# Shaping a Nanobody Interface with Ribosomal Protein bL21

The target is large ribosomal subunit protein bL21, from unclassified Candidatus Saccharibacteria: MADKTTKKAVIATGGKQYLVSEGETLLVELLTPAKDASFEALMVIDGDNVTVGAPIVEGVKVTADITEQVVKADKITAIRYKAKKRVHKTKGHRQRHTQIKITKIS

The starting binder is a nanobody (VHH) of 115 residues: QVQLQESGGGLVQAGGSLRLSCAVSGITDDNWYAYWYRQAPGKQRELVAIILSGGMTDYADSAKGRFTISRDNTKNTVYLQMDNLKPEDTAVYYCNAIWMGRQYWGQGTQVTVSS

Backbone model:
Amino acid sequence: MADKTTKKAVIATGGKQYLVSEGETLLVELLTPAKDASFEALMVIDGDNVTVGAPIVEGVKVTADITEQVVKADKITAIRYKAKKRVHKTKGHRQRHTQIKITKIS
Amino acid sequence: QVQLQESGGGLVQAGGSLRLSCAVSGITDDNWYAYWYRQAPGKQRELVAIILSGGMTDYADSAKGRFTISRDNTKNTVYLQMDNLKPEDTAVYYCNAIWMGRQYWGQGTQVTVSS
């Protein structure tokens, strides 16, 4: 991959938007169990070319492998909480996510 | 009737700072996202920065470390803080907002950086 510019896309899943590139690993809102996933692109950024969908960019798919179906939120943040008292305002460690790796933005 | 108003451009000496604003009126929720691009005379437009509805940002290599994109959802406004400006940053800067599957843009704001 000797491309001087990296193609990127904006995808939406679980009510959130993500800016993704090929080969990128990221956490998204929990997905239905599967080996892989495919998303429509809301926007494609190819160097200086920006294509915005109305509402999607037709002819473009973002594909990904599901590398870990369920990742608990506490796996991400739990290391920093050992010194704190158990009675606290933090309550957001029950969210579940899916880890995906972007395989292609076509 | 969504409208987008860019402001904050002007003339500045190299090494100086400017803050651009992009106010979006007529939208009714926070599920919008935006980007800045720029175009100098005789050049192709260049993406500068993007900010998503959840606050995730990304920058062109030319902007990293010098520019910061941010948003204020209470004002439906996107900002581009530009520090350590260089003559090569001279361009018309455009803000684009995307809401409900439609793109909105203003007429741009001129940034001129003198040596």

The site lies mainly on β-strands of the target. Much of it is hydrophobic, formed by Val10, Leu19, Met43, Ile45, Val50 and Val52, while Gln17, Tyr18 and the positively charged Lys8 add polar groups. Residues are numbered sequentially along each chain, without an antibody numbering scheme.

In the starting binder, CDR1 places Tyr33 and Tyr35 against target Met43. CDR2 adds Ile50 at that methionine, and its Leu52, Ser53, Met56 and Asp58 run along the target strand from Gln17 to Leu19. Ile98 and Gln103 of CDR3 meet target Val52, and framework Leu47 rests on target Ile45.

All structures and binding effects described here are computed, and none has been measured. Each step makes one mutation in the best design so far and is judged against that design.

## CDR1 and CDR2 along the target's Gln17–Leu19 strand

Carrying N31P, the binder is predicted to be weaker than the starting design. Asn31 of CDR1 only grazes target Gln17, yet with proline there the binder cannot be placed reliably on the target. So slight a contact does not explain the loss. Proline restricts the backbone and removes an amide hydrogen, so it may disturb the shape of the loop. Asn31 stays.

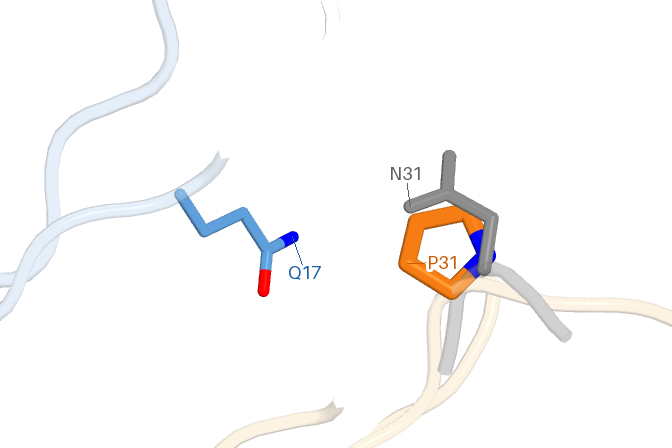
N31P beside target Gln17, with the old side chain in gray, the new one in orange and the target in blue. Throughout, dashed lines are the polar contacts of just the one model drawn; the text follows the consensus of the predictions, so the two can differ.

With D58L, the modelled complex appears far less stable than the starting one. Asp58 of CDR2 forms a salt bridge with target Lys8 and lies against target Leu19. Leucine has a similar branched shape but no charge to offer the lysine, which may be why no dependable binding arrangement emerges. The mutation is dropped.

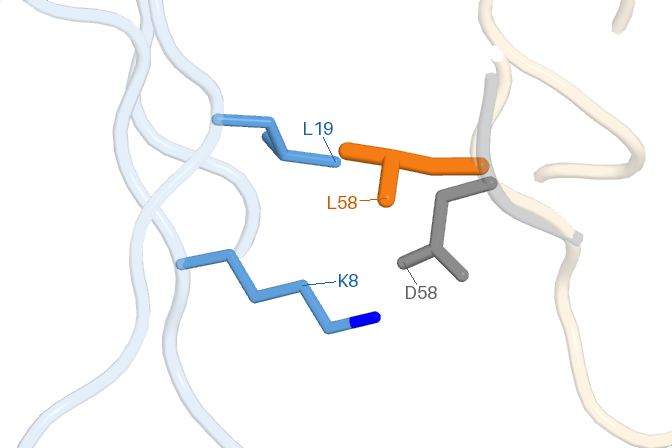
D58L with target Lys8 and Leu19, the variant laid onto the earlier design's pose.

With S53A in place, the binder is expected to bind the target better. Ser53 of CDR2 hydrogen-bonds to target Gln17 through both backbone and side chain. Alanine keeps the backbone bond, and elsewhere framework Glu46 comes to rest against target Asp48. The serine hydroxyl thus seems dispensable, perhaps because its bond does not repay the cost of taking it out of water. S53A is carried forward.

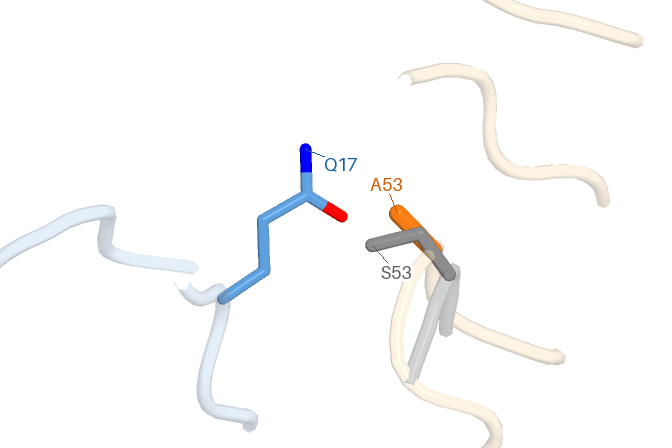
S53A next to target Gln17.

## CDR3 and the target loop at Pro55

The G101D change seems to hurt predicted binding. Gly101 of CDR3 brushes Gly53, Ala54 and Pro55 in a target loop, and aspartate makes firmer contact with Pro55. Elsewhere, binder Asp58 gains packing against target Lys8, but binder Leu47 loses a backbone hydrogen bond to target Asp48, and binder Met56 leaves target Leu19. The negative charges of binder Glu46 and target Asp48 also come close together. These distant costs plausibly outweigh the local gain, and Gly101 is retained.

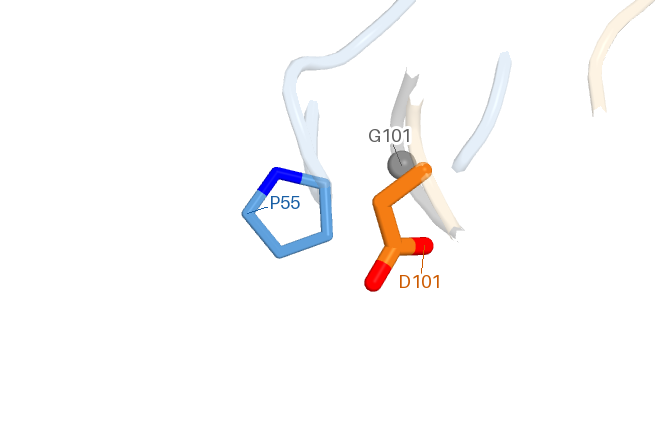
G101D next to target Pro55.

## The strand surface around target Met43 and Leu19

The computed effect of Y33K is strongly unfavorable for binding. Tyr33 of CDR1 lies against target Gln17 and Met43, whereas the lysine variant finds no well-defined position on the target. The mutation trades a broad ring for a flexible, charged chain, probably a poor partner for methionine. It is not kept.

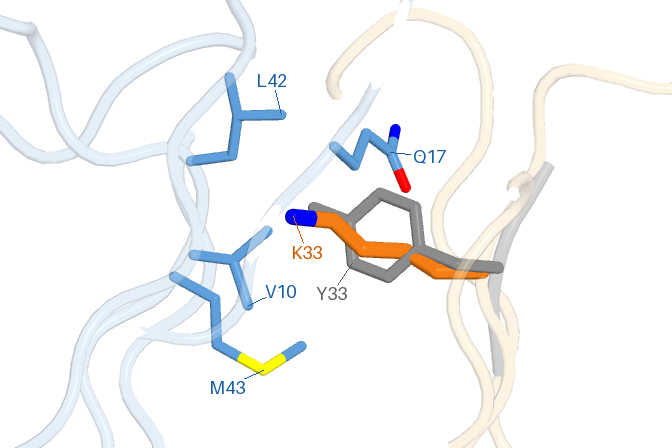
Y33K with target Val10, Gln17, Leu42 and Met43, the variant laid onto the earlier design's pose.

Carrying Y33R, the binder is predicted to be far weaker than the best design so far. Arginine has a flat guanidinium group that can sometimes stack as a ring does, but here the tyrosine's contacts with target Gln17 and Met43 give way to an uncertain placement. Together with the lysine result, this suggests that the patch tolerates a positive charge poorly. The mutation is set aside.

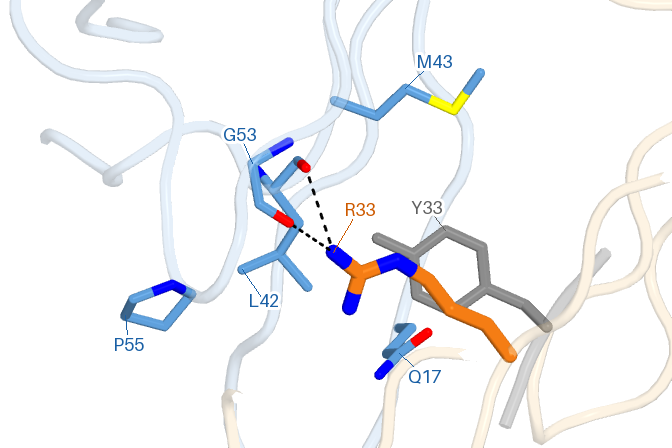
Y33R with target Gln17, Leu42, Met43, Gly53 and Pro55.

When D58L is tried again, now alongside Ala53, the modelled complex appears far less stable than the best design so far. The salt bridge from binder Asp58 to target Lys8 is removed, and once more the binder has no clear seat. The gain at position 53 evidently cannot make up for this substitution, so Asp58 remains.

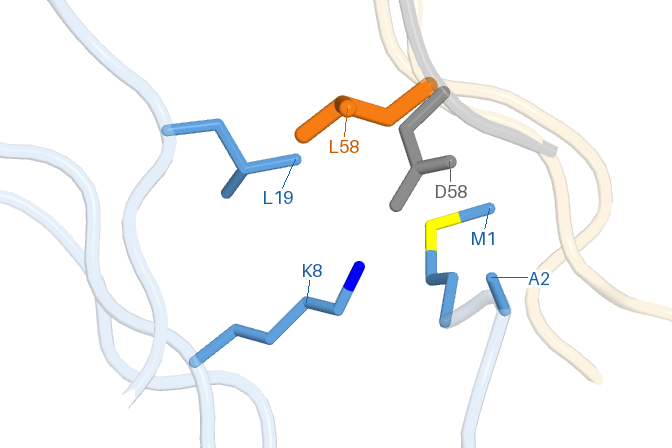
D58L with target Met1, Ala2, Lys8 and Leu19, the variant laid onto the earlier design's pose.

With Y35F in place, the binder is expected to bind much worse. Phenylalanine at this CDR1 position touches target Met43 and Val50 just as tyrosine does, and binder Asn31 gains a hydrogen bond to target Gln17. The losses fall in the framework, where Leu47 comes away from target Ile45 and Val50, and Glu46 from target Asp48. The ring's own contacts do not explain the result, although its hydroxyl may help to seat the neighboring framework. Tyr35 is kept.

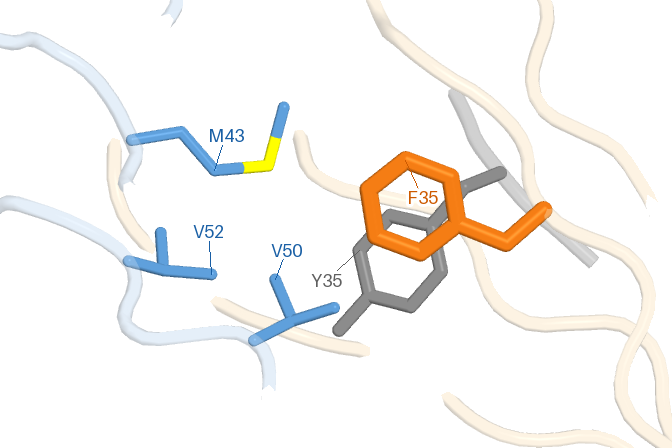
Y35F with target Met43, Val50 and Val52.

The M56S change seems to hurt predicted binding badly. In the best design so far, Met56 of CDR2 lies across target Tyr18 and Leu19, while serine makes no lasting contact with the target. A long, nonpolar side chain suits these neighbors, and serine is probably too short and polar to cover them. Met56 stays.

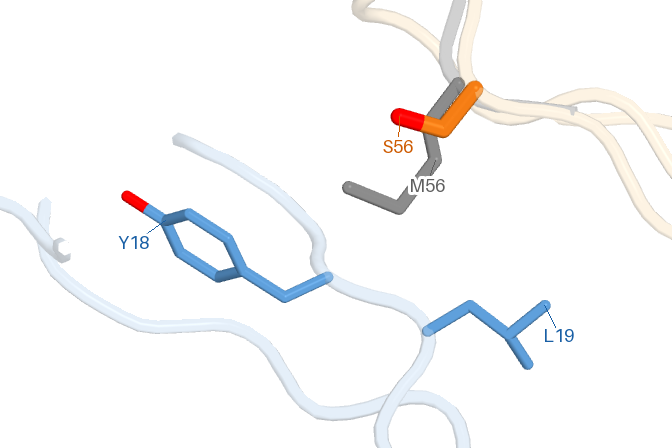
M56S with target Tyr18 and Leu19.

The computed effect of Y33F is favorable for binding. Whereas binder Tyr33 touches target Gln17 and Met43, phenylalanine keeps Met43 and exchanges the glutamine for target Val10 and Leu42. Without its hydroxyl, the ring apparently settles into more hydrophobic surroundings. The same substitution is costly at binder position 35, so each tyrosine must be judged in its own setting. Y33F joins S53A in the best design so far.

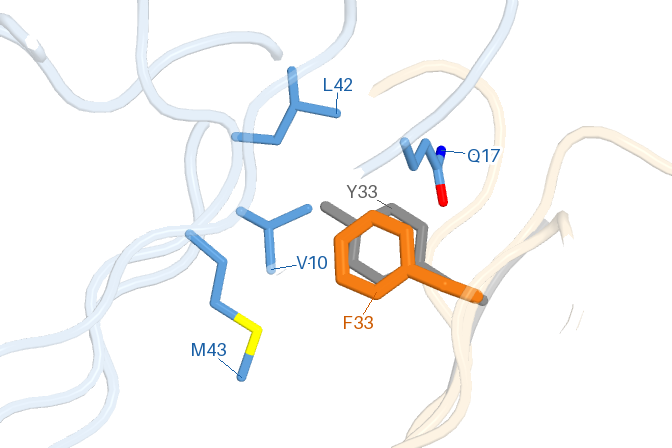
Y33F with target Val10, Gln17, Leu42 and Met43.

Carrying D58A, the binder is predicted to be far weaker than this updated design. Alanine cannot pair with target Lys8 and scarcely reaches target Leu19. Binder Tyr35 also shifts from target Val50 to Val52, and binder Leu47 loses its backbone bond to target Asp48. Since both leucine and alanine fare poorly here, the missing charge is a likelier cause than size alone. Asp58 is retained.

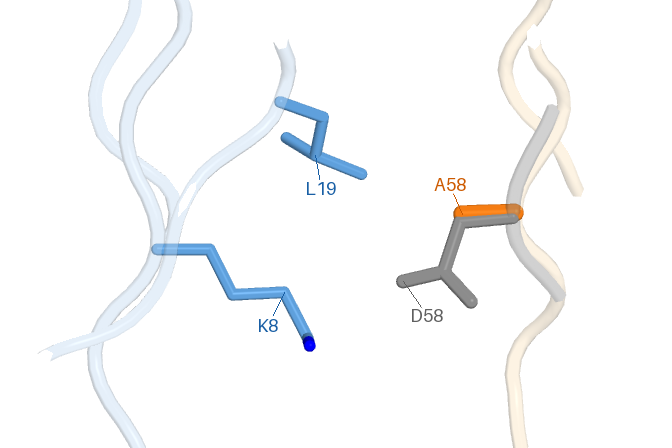
D58A with target Lys8 and Leu19.

## The tip of CDR3

With M100Q, the modelled complex appears about as stable as the best design so far. Neither methionine nor glutamine at this CDR3 position holds a consistent contact with the target, which probably explains why the added polarity matters little. The design keeps Met100.

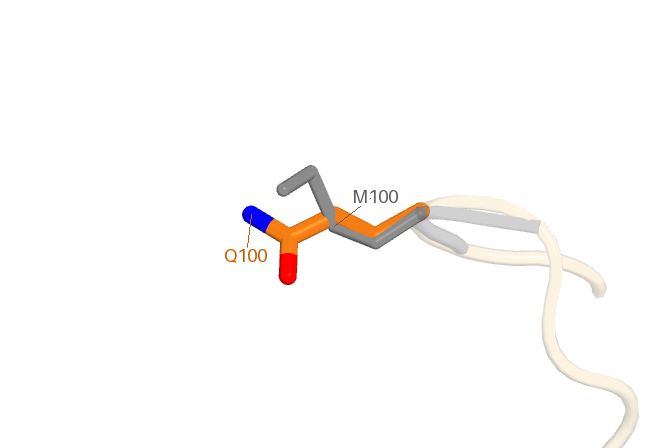
M100Q, with no target residue close enough to be drawn.

With G101F in place, the binder is expected to bind much worse. The ring rests against target Leu42 and Pro55, where glycine only skims the target loop, and binder Tyr35 gains contact with target Val52. However, binder Leu47 loses its backbone bond to target Asp48, and binder Met56 loses target Tyr18. The pattern recalls G101D and suggests that a side chain here either reshapes CDR3 or nudges the whole binder out of position. Gly101 stays.

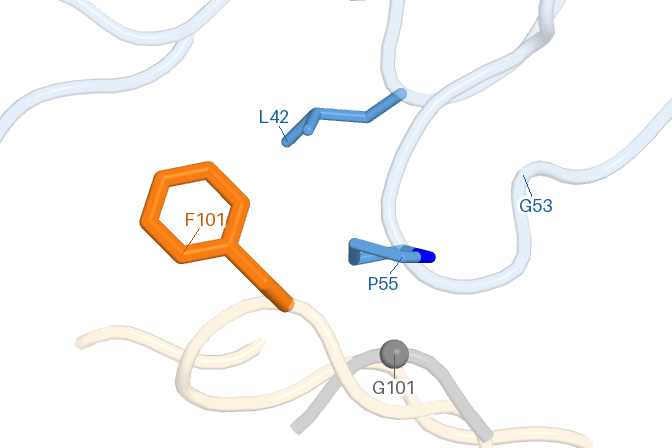
G101F with target Leu42, Gly53 and Pro55.

## The contacts at target Val10 and Lys8

The F33T change seems to hurt predicted binding severely. Binder Phe33 spans target Val10, Leu42 and Met43, but with threonine no convincing complex is found. Its short, branched side chain probably cannot reach across this hydrophobic patch. The mutation is discarded.

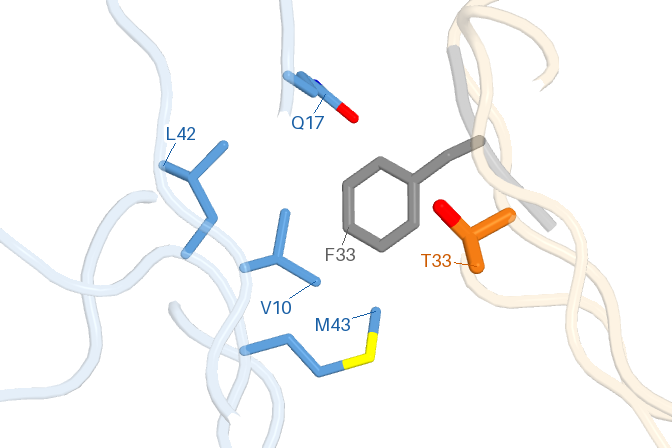
F33T with target Val10, Gln17, Leu42 and Met43.

The computed effect of D58G is strongly unfavorable for binding. Glycine removes the side chain that pairs with target Lys8 and leans on target Leu19, and the binder's placement becomes uncertain. Extra backbone flexibility may contribute, but what all the replacements tried here share is the loss of the carboxylate. Asp58 remains.

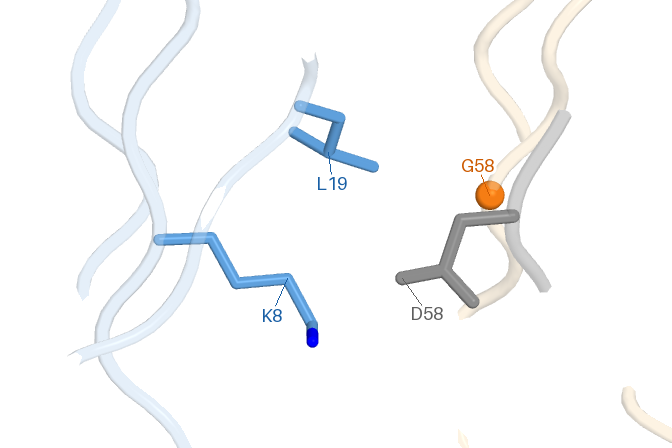
D58G with target Lys8 and Leu19.

Carrying F33S, the binder is predicted to be far weaker than the best design so far. The ring that covers target Val10, Leu42 and Met43 is gone, and no reliable binding geometry remains. As with threonine, a small polar residue seems unable to replace that nonpolar surface. The mutation is not adopted.

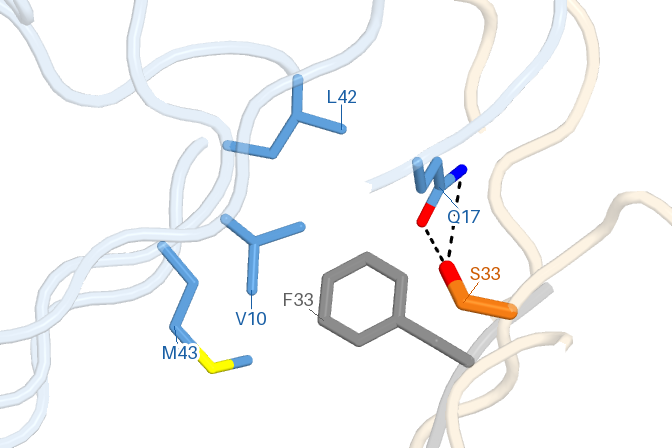
F33S with target Val10, Gln17, Leu42 and Met43.

With F33W, the modelled complex appears far less stable than the best design so far. Tryptophan keeps the contacts with target Val10, Leu42 and Met43 and adds Gln17. Elsewhere, though, binder Tyr35 loses target Val50, binder Met56 loses target Tyr18, and the backbone bond between binder Leu47 and target Asp48 disappears. The larger ring may fit only by displacing the rest of the interface. Phe33 is kept.

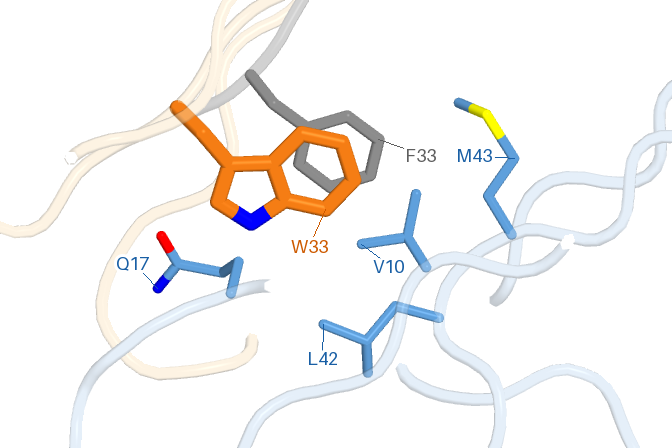
F33W with target Val10, Gln17, Leu42 and Met43.

## The interface as a whole

The best design overall carries S53A and Y33F. Its interface is modelled with confidence, and it is predicted to bind far better than the starting nanobody.

Its sequence is: QVQLQESGGGLVQAGGSLRLSCAVSGITDDNWFAYWYRQAPGKQRELVAIILAGGMTDYADSAKGRFTISRDNTKNTVYLQMDNLKPEDTAVYYCNAIWMGRQYWGQGTQVTVSS

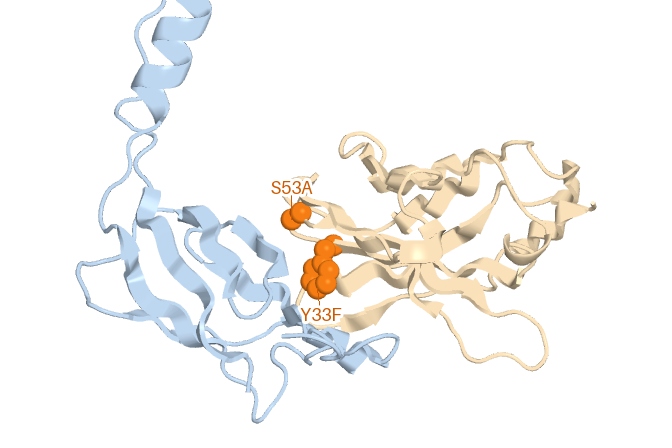
The whole final complex, with the target in pale blue, the binder in pale orange and the side chains changed by Y33F and S53A as orange spheres.

Against this target, the predictions favor a closely fitted hydrophobic surface supported by a salt bridge. Binder position 33 does best with phenylalanine, which covers target Val10, Leu42 and Met43, while position 35 favors tyrosine over phenylalanine. In CDR2, they favor a small alanine at 53 with its backbone bond to target Gln17, a long nonpolar methionine at 56 over target Tyr18 and Leu19, and a negatively charged aspartate at 58 opposite target Lys8. Binder Glu46, Leu47, Ile50, Leu52, Ile98 and Gln103 complete the modelled interface, though alternatives there are untested.

The predictions argue against positively charged, small polar or oversized residues at binder position 33, against serine at 56, and against removing the charge at 58. They also disfavor proline at 31 and aspartate or phenylalanine in place of Gly101. A new contact should be weighed against the whole interface, because several variants gain packing at the mutated position while loosening binder Leu47 and Met56, and each of them is predicted to bind worse.